# Fitting a nanobody to an alphaproteobacterial exonuclease

This site on an exonuclease from Alphaproteobacteria poses a mixed chemical problem: a helix displays small, greasy and charged side chains together, beside a short strand and proline-containing loops. A binder has to cover nonpolar surface while satisfying the polar groups around it. All structures and outcomes here are computed, and none has been checked by experiment.

Target sequence: MRAKYIDRLAGEILTGEPDPDSFSTAHMERGKEMEAEARAWYAMTYAPVEQVGFIRLGRAGASPDSLVGDAGGLEIKTAMPTVHLPRLRKGELPNEHRAQVQGNLWISGRQWWDFMSYWPGLPPLVIRVPRDEAYIAKLAAAVDAFNEELDAAVDAIRTFQDFRRAAA

Starting nanobody: QVQLQESGGGLVQSGGSLRLSCAASRNISGSVAMGWYRQAPGNQRELVASIFSSGRTFYVDSVKGRFTISRDIAENTVYLQMNSLNPEDTAVYYCKGVWSSRRSTDEYWGKGTQVTVSS

Predicted structure:
Amino acid sequence: MRAKYIDRLAGEILTGEPDPDSFSTAHMERGKEMEAEARAWYAMTYAPVEQVGFIRLGRAGASPDSLVGDAGGLEIKTAMPTVHLPRLRKGELPNEHRAQVQGNLWISGRQWWDFMSYWPGLPPLVIRVPRDEAYIAKLAAAVDAFNEELDAAVDAIRTFQDFRRAAA
Amino acid sequence: QVQLQESGGGLVQSGGSLRLSCAASRNISGSVAMGWYRQAPGNQRELVASIFSSGRTFYVDSVKGRFTISRDIAENTVYLQMNSLNPEDTAVYYCKGVWSSRRSTDEYWGKGTQVTVSS
């Protein structure tokens, strides 16, 4: 998995993504419009938001959808009715988004994160998620472990390069 | 800077109708959302209705079927048609507009217009 991920990143750097046809482009534009509408609904109902790019904390990073005031953030997921309606009935943060939401909280240092599930014409779901310090500690430990493994791989390459230079 | 000016408030008998207007100093076609809030004495300001750039509308349950939000791009004005009014609709009604800048949403409020519904 990790090796495939590295090769995939290298391929993307070297080749770029193919340009989708006009039908695929129309679908992407509808997705952007739905997300913008969801963001507007949130701003009308709750608070203004600020879209941001990449946020760093040491060797860790996140690309949250938006920040909210000084204390919070917002994650928007547009979801077809077959996904959105069960979320509405349950009224909880979907498990598959827990790592992203807590990661945003960890990296940003903020106090809460609103998760929003949205489909035009249906009631939105907005769940305020507080920091879970035990979960964040696990995320941070996993990132530290990954960075240590990366450092070891880099050192192995440098040792090989130094050996080759000394043999010349 | 965006200025919003409400008009059309007043005193009306229960069961009556009023139409509120919100004139904007900036093109509302560029807004991401416009809407109406209300605040009764002793209460927090609450959302009543919104209209989005897509034309889609949203209403709180207490006004569905009675109130209609609309906009006129050419006149740069947002409207709230209020029908079947009852005394619980008595409040100061505020226009709110949200415009998107490159990285943020900016919100603007009008000064409000009083609506009083007598029994």
């Amino acid at each position: 998995m990790r090796a495939k991920y590295i090769d995939r990143l290298a391929g993307e750097i070297l080749t770029g993504e193919p340009d989708p046809d006009s039908f695929s482009t129309a679908h992407m534009e509808r997705g952007k419009e739905m997300e913008a509408e969801a963001r507007a609904w949130y701003a009308m109902t709750y608070a203004p938001v600020e879209q941001v790019g990449f946020i760093r904390l040491g060797r860790a990073g996140a690309s949250p959808d938006s920040l909210v005031g000084d204390a919070g953030g917002l994650e928007i997921k547009t979801a077809m009715p077959t996904v959105h309606l069960p979320r509405l009935r349950k009224g909880e943060l979907p498990n598959e988004h827990r790592a992203q939401v807590q990661g945003n909280l960890w990296i940003s240092g903020r106090q809460w994160w609103d998760f929003m599930s949205y489909w035009p014409g249906l009631p939105p779901l907005v769940i305020r998620v507080p920091r879970d310090e035990a979960y964040i500690a696990k995320l941070a430990a996993a990132v530290d472990a990954f960075n240590e493994e990366l450092d070891a791989a880099v050192d192995a390459i440098r040792t090989f390069q130094d050996f080759r230079r000394a043999a010349a | 800077q965006v200025q919003l000016q409400e008009s059309g408030g007043g005193l009306v008998q229960s069961g009556g109708s009023l139409r509120l207007s919100c004139a904007a100093s900036r093109n509302i076609s560029g807004s991401v959302a416009m809407g109406w809030y209300r605040q009764a004495p002793g209460n927090q300001r609450e959302l009543v209705a919104s209209i989005f750039s897509s034309g889609r509308t949203f209403y709180v349950d207490s006004v569905k079927g009675r109130f209609t939000i609309s906009r006129d791009i050419a006149e740069n004005t947002v409207y709230l048609q209020m029908n079947s009014l009852n005394p619980e609709d008595t409040a100061v009604y505020y226009c709110k507009g949200v415009w998107s800048s490159r990285r943020s949403t900016d919100e603007y409020w009008g000064k409000g217009t009083q609506v009083t519904v007598s029994s």

Numbering runs sequentially along each chain, without an antibody scheme. Every swap is in the binder, and each variant is built on and compared with the reference, the best design so far.

## 1. Positions 50 and 52

In CDR2, p.Ser50Gly removes a side chain grazing target Met44, and p.Phe52Tyr alters a ring lying against target Glu37, Ala40 and Trp41. Following these swaps, predicted binding is essentially unaltered. Tyr52 keeps the same partners and Gly50 has none, so neither hydroxyl seems important.

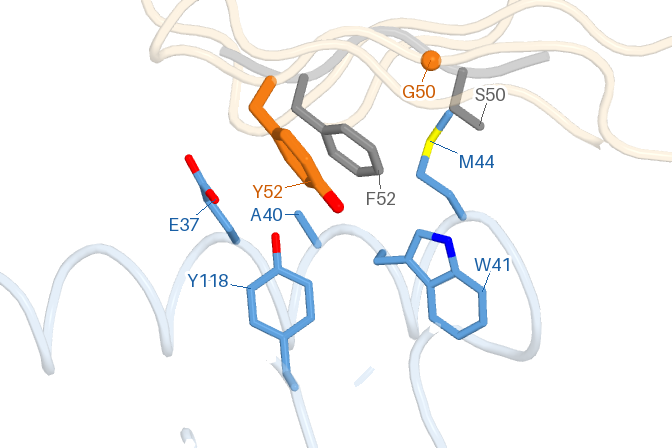
The p.Phe52Tyr and p.Ser50Gly swaps near target Glu37, Trp41 and Met44, with old side chains gray, new ones orange and target residues blue. These views use one predicted model apiece and draw its polar contacts as dashes; the text goes by what most predictions agree on, which may be fewer bonds.

## 2. Positions 54 and 56

The CDR2 swaps p.Ser54Glu and p.Arg56Thr replace a hydrogen bond and a salt bridge, respectively, to target Glu37. This binder is predicted to engage about as tightly as the reference. Its pose differs, with Glu54 hydrogen-bonding to target Trp41, which may offset the lost contacts.

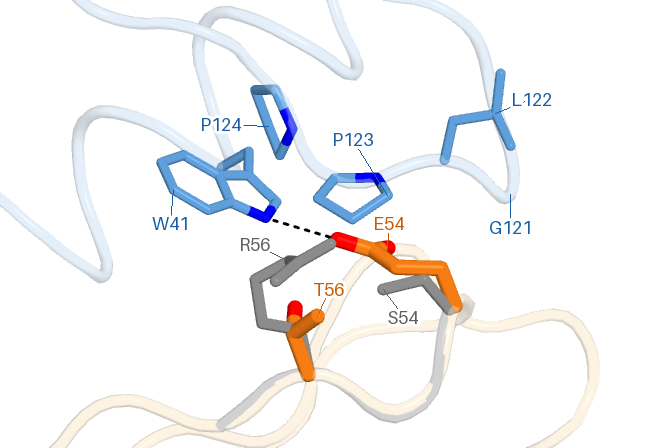
The p.Arg56Thr and p.Ser54Glu swaps near target Trp41 and Gly121, with the old binder laid onto the new pose.

## 3. Position 32

In CDR1, p.Val32Leu lengthens a side chain resting on target Ala40. Judged against the reference, it confers improved predicted binding and is carried forward. Leu32 only brushes that alanine, so the contacts do not explain the gain.

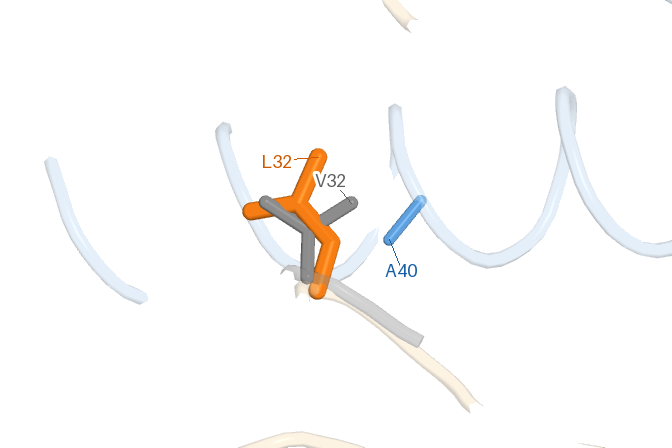
The p.Val32Leu swap beside target Ala40.

## 4. Positions 56 and 96

Here p.Arg56Ser replaces the salt-bridge partner of target Glu37, and p.Lys96Ile replaces a CDR3 amine that hydrogen-bonds to the backbone of target Ala43 and Met44. Following these swaps, modelled binding is reduced. Both positions still touch the target but lose their polar bonds, and either loss could be responsible.

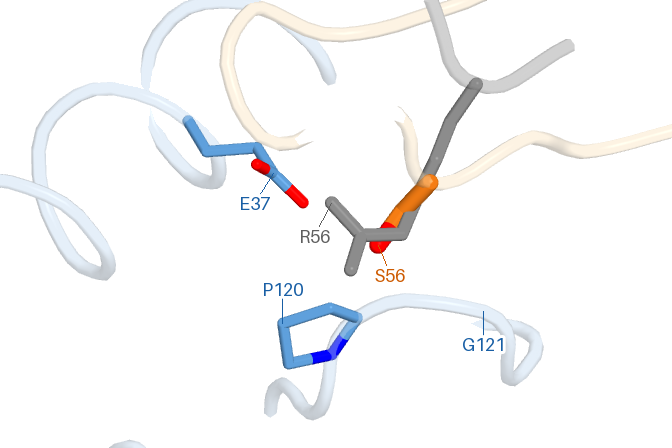
The p.Arg56Ser swap near target Glu37, Pro120 and Gly121.

## 5. Positions 56 and 103

This variant pairs p.Arg56Ser with p.Arg103Ser, at a CDR3 residue whose backbone bonds to that of target Gln51. It is predicted to engage less tightly than the reference. The backbone bond survives, making the missing Glu37 salt bridge the likelier cause, since no new bond compensates.

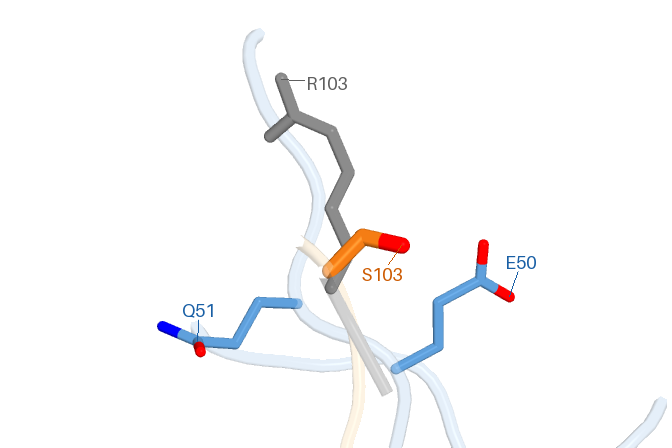
The p.Arg103Ser swap beside target Glu50 and Gln51.

## 6. Positions 35 and 107

In CDR1, p.Gly35Ser adds a side chain close to target Met44, while in CDR3 p.Glu107Gln neutralizes a residue lying on target Pro48. Judged against the reference, the pair confers greatly diminished predicted binding. No reliable pose emerges; crowding at position 35 is one untested explanation.

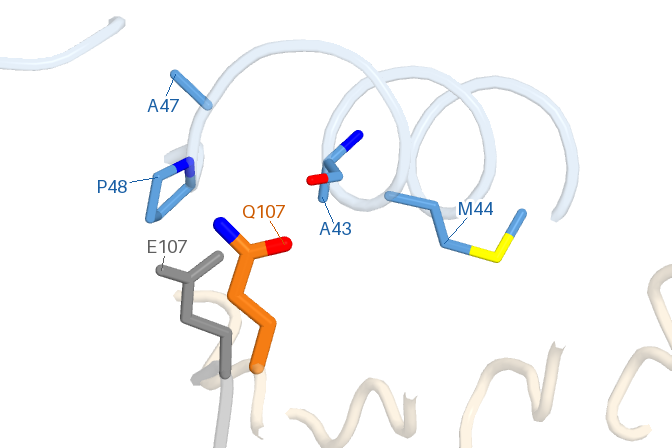
The p.Glu107Gln swap near target Ala43, Met44 and Pro48.

## 7. Positions 33 and 96

The swap p.Ala33Leu enlarges a CDR1 contact with target Met44, and p.Lys96Met removes the amine bonded to the target helix backbone. Following these swaps, predicted binding is sharply reduced. The binder has no dependable placement. Methionine cannot replace lysine's hydrogen bonds, though the leucine may also contribute.

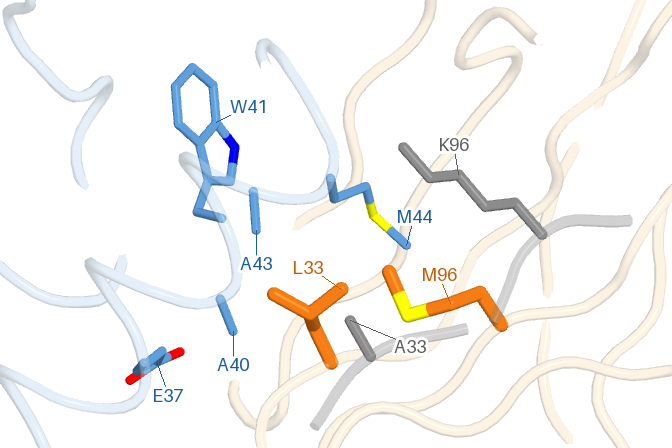
The p.Lys96Met and p.Ala33Leu swaps near target Ala40, Ala43 and Met44.

## 8. Positions 54 and 104

Here p.Ser54His replaces a hydrogen-bond donor to target Glu37, and p.Ser104His enlarges a CDR3 residue skimming target Val49 and Glu50. This binder is expected to engage less tightly than the reference. His104 settles against Glu50, but His54 loses the hydrogen bond, which plausibly outweighs the added packing.

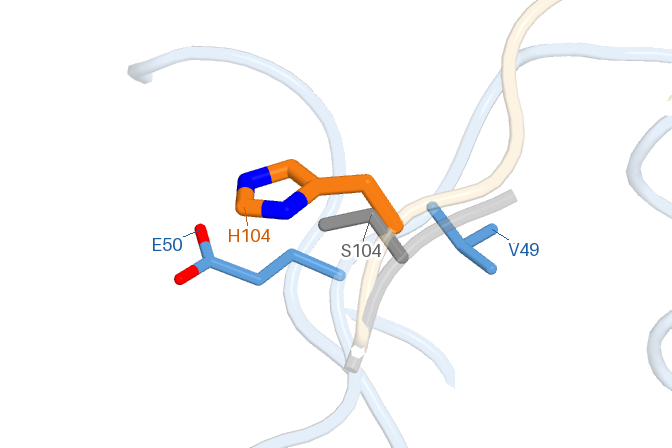
The p.Ser104His swap beside target Val49 and Glu50.

## 9. Positions 33 and 104

The swaps p.Ala33Ile and p.Ser104Ile put branched hydrocarbon where small residues meet target Met44 and Glu50, respectively. Judged against the reference, they confer improved predicted binding, and both are kept. Ile33 spans target Ala40, Trp41 and Met44, while Ile104 leans on Glu50. Fuller coverage of the nonpolar helix face probably helps.

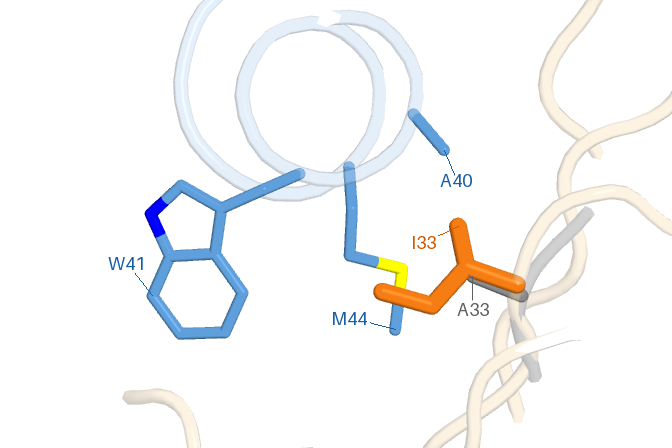
The p.Ala33Ile swap against target Ala40, Trp41 and Met44.

## 10. Position 104

The swap p.Ile104Thr makes the residue on target Glu50 smaller and more polar. Following it, computed binding is about unaltered, so isoleucine stays. Thr104 keeps the contact, and binder Arg103 gains a salt bridge to Glu50. This tolerance hints that Ile33 drove the preceding gain.

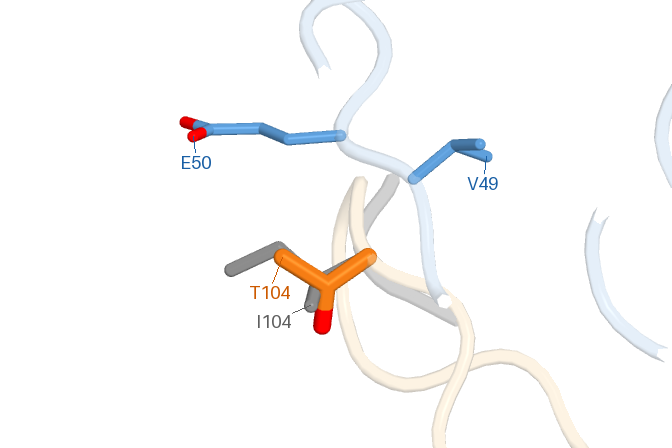
The p.Ile104Thr swap beside target Val49 and Glu50.

## 11. Positions 50 and 107

Here p.Ser50Arg extends a residue barely reaching target Trp41 and Met44, and p.Glu107Ala trims one now grazing target Ala43. This binder is predicted to engage more tightly than the reference and replaces it. Arg50 lies along Trp41 and Met44 and hydrogen-bonds to target Thr45, while Ala107 stays peripheral. Arginine's long stem and polar tip seem suited to this spot, although neither swap is tested alone.

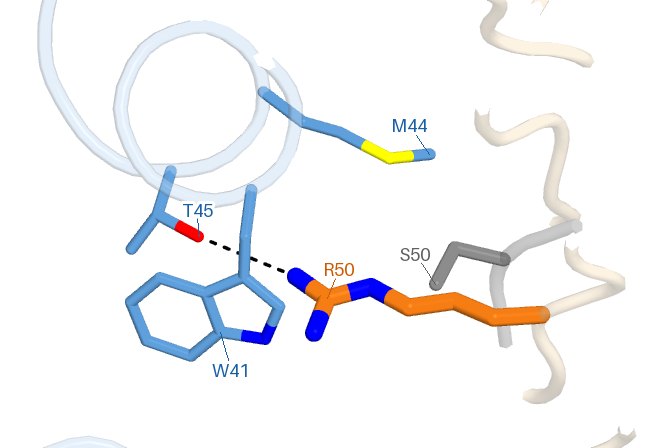
The p.Ser50Arg swap near target Trp41, Met44 and Thr45.

## 12. Positions 52 and 103

The swap p.Phe52Leu removes a ring on target Glu37, and p.Arg103Met removes the charge beside target Gln51. Judged against the reference, they confer diminished predicted binding. Both positions keep their partners, but binder Arg56 loses its salt bridge, suggesting that the ring helps position it.

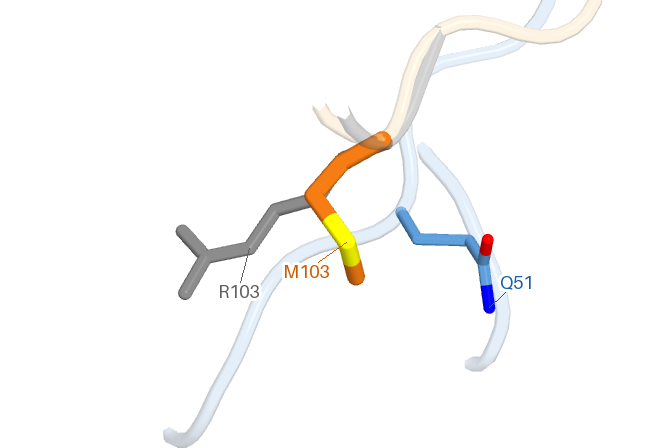
The p.Arg103Met swap beside target Gln51.

## 13. Positions 56 and 105

This variant combines p.Arg56Tyr, at the Glu37 salt bridge, with p.Thr105Val, at a CDR3 residue touching target Arg39 and backbone-bonded to target Val49. Following these swaps, predicted binding is greatly reduced. Val105 keeps that bond and adds packing, whereas Tyr56 gives up target Glu37 and Pro120. The lost charge is a likely cause, but the threonine hydroxyl may matter too.

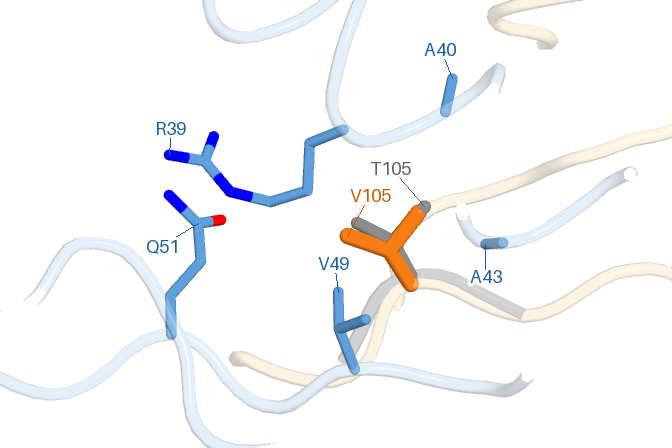
The p.Thr105Val swap near target Arg39, Ala43 and Val49.

## 14. Positions 33 and 34

In CDR1, p.Ile33Leu reshapes the residue covering target Ala40, Trp41 and Met44, and p.Met34Ser shrinks a neighbor hardly touching Met44. This binder is predicted to engage less tightly than the reference. The contacts at both positions persist and offer no explanation. Position 34 usually faces the nanobody core, which serine might fill poorly.

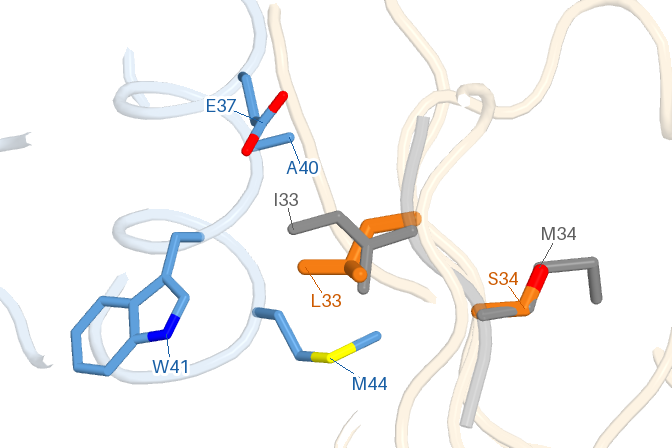
The p.Ile33Leu and p.Met34Ser swaps near target Ala40, Trp41 and Met44.

## 15. Position 105

The swap p.Thr105Pro alters the residue whose backbone pairs with target Val49. Judged against the reference, it confers severely diminished predicted binding. No trustworthy pose is found. Proline lacks an amide hydrogen and constrains the chain, so it probably disrupts pairing with the target strand.

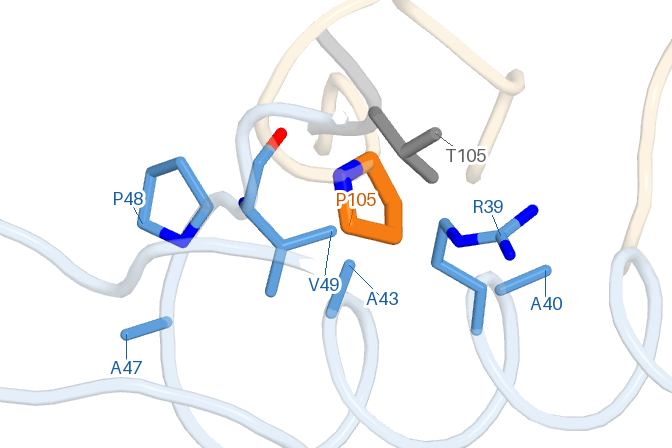
The p.Thr105Pro swap near target Arg39, Pro48 and Val49, with the variant laid onto the earlier design's pose.

## 16. Position 32

The swap p.Leu32Asn makes a residue now resting on target Ala36 and Ala40 polar. Following it, modelled binding is roughly unaltered, and leucine stays. Asn32 still meets Ala40, while binder Arg50 loses its bond to target Thr45. Apparently neither that bond nor a greasy residue at 32 is essential.

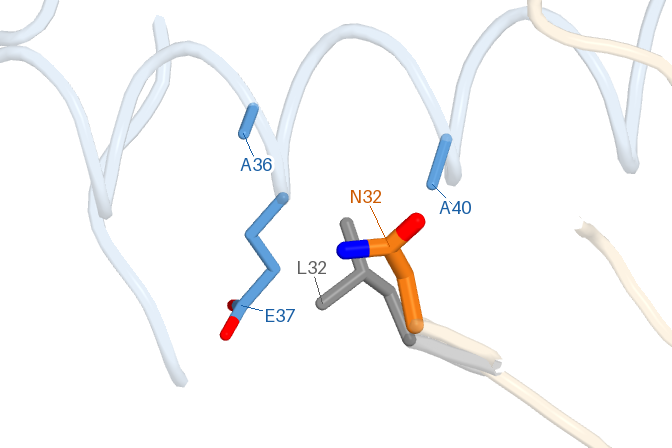
The p.Leu32Asn swap near target Ala36, Glu37 and Ala40.

## 17. Position 103

The swap p.Arg103Lys changes the basic group beside target Gln51. This binder is expected to engage about as tightly as the reference, which stands. Packing and backbone bonding both persist, suggesting that arginine's particular tip is dispensable.

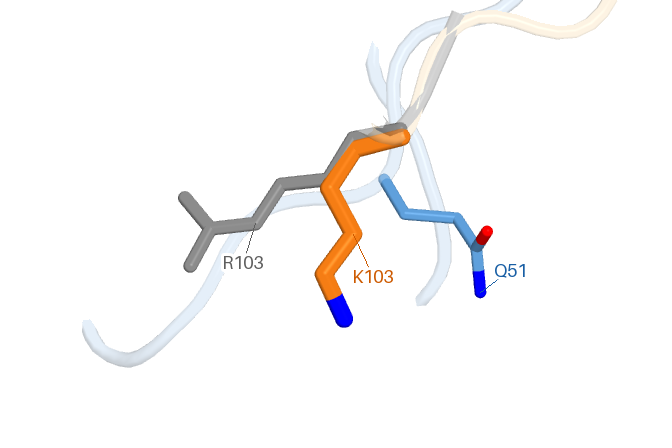
The p.Arg103Lys swap beside target Gln51.

## 18. Position 98

In CDR3, p.Val98Ile adds a carbon against target Ala40 and Met44. Judged against the reference, it confers diminished predicted binding. Ile98 also reaches target Ala43, so no missing contact explains this; the space may simply suit valine's size.

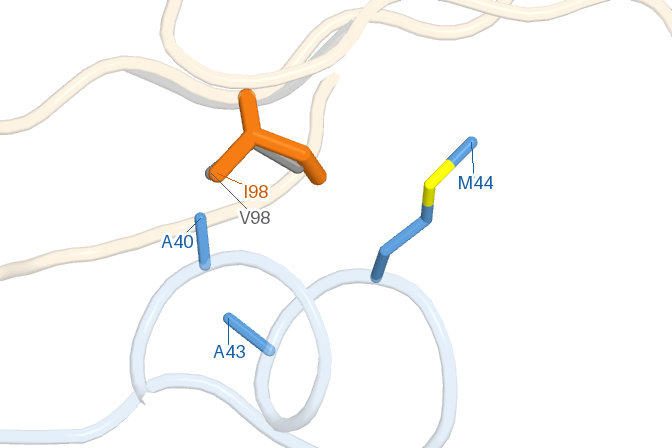
The p.Val98Ile swap against target Ala40, Ala43 and Met44.

## What the target wants

The best design is variant 11, carrying p.Val32Leu, p.Ala33Ile, p.Ser50Arg, p.Ser104Ile and p.Glu107Ala. Its interface is confidently modelled, and its predicted binding is far better than the starting nanobody's.

Final sequence: QVQLQESGGGLVQSGGSLRLSCAASRNISGSLIMGWYRQAPGNQRELVARIFSSGRTFYVDSVKGRFTISRDIAENTVYLQMNSLNPEDTAVYYCKGVWSSRRITDAYWGKGTQVTVSS

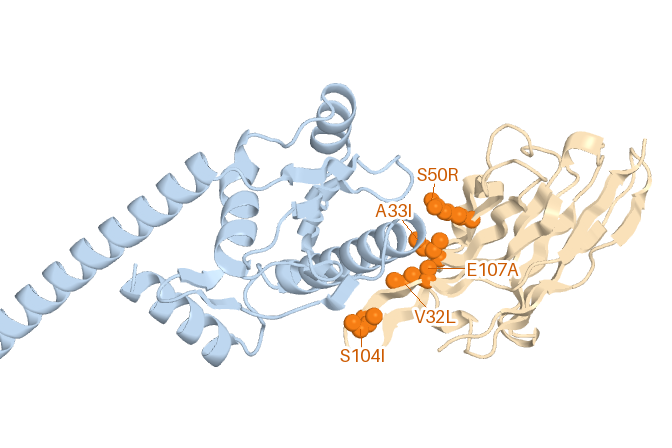
The final complex, with the target pale blue, the binder pale orange and side chains that differ from the start as orange spheres.

The predictions favor closely fitted hydrocarbon over target Ala40, Trp41 and Met44, supplied by binder Ile33, Val98 and the stem of Arg50, with framework Tyr37 alongside. Around that patch, they favor positive side chains: Arg56 for target Glu37, perhaps supported by the Phe52 ring, and Lys96 for the helix backbone. Binder residues 103 and 105 hold target Gln51 and Val49 through backbone bonds, while positions 32, 103 and 104 tolerate some variety.

The clearest things to avoid are proline at 105 and extra bulk at 98. On evidence from paired swaps, the predictions also discourage removing the charge at 96, or at 56 in this pose, and support keeping Met34, Gly35 and Ser54.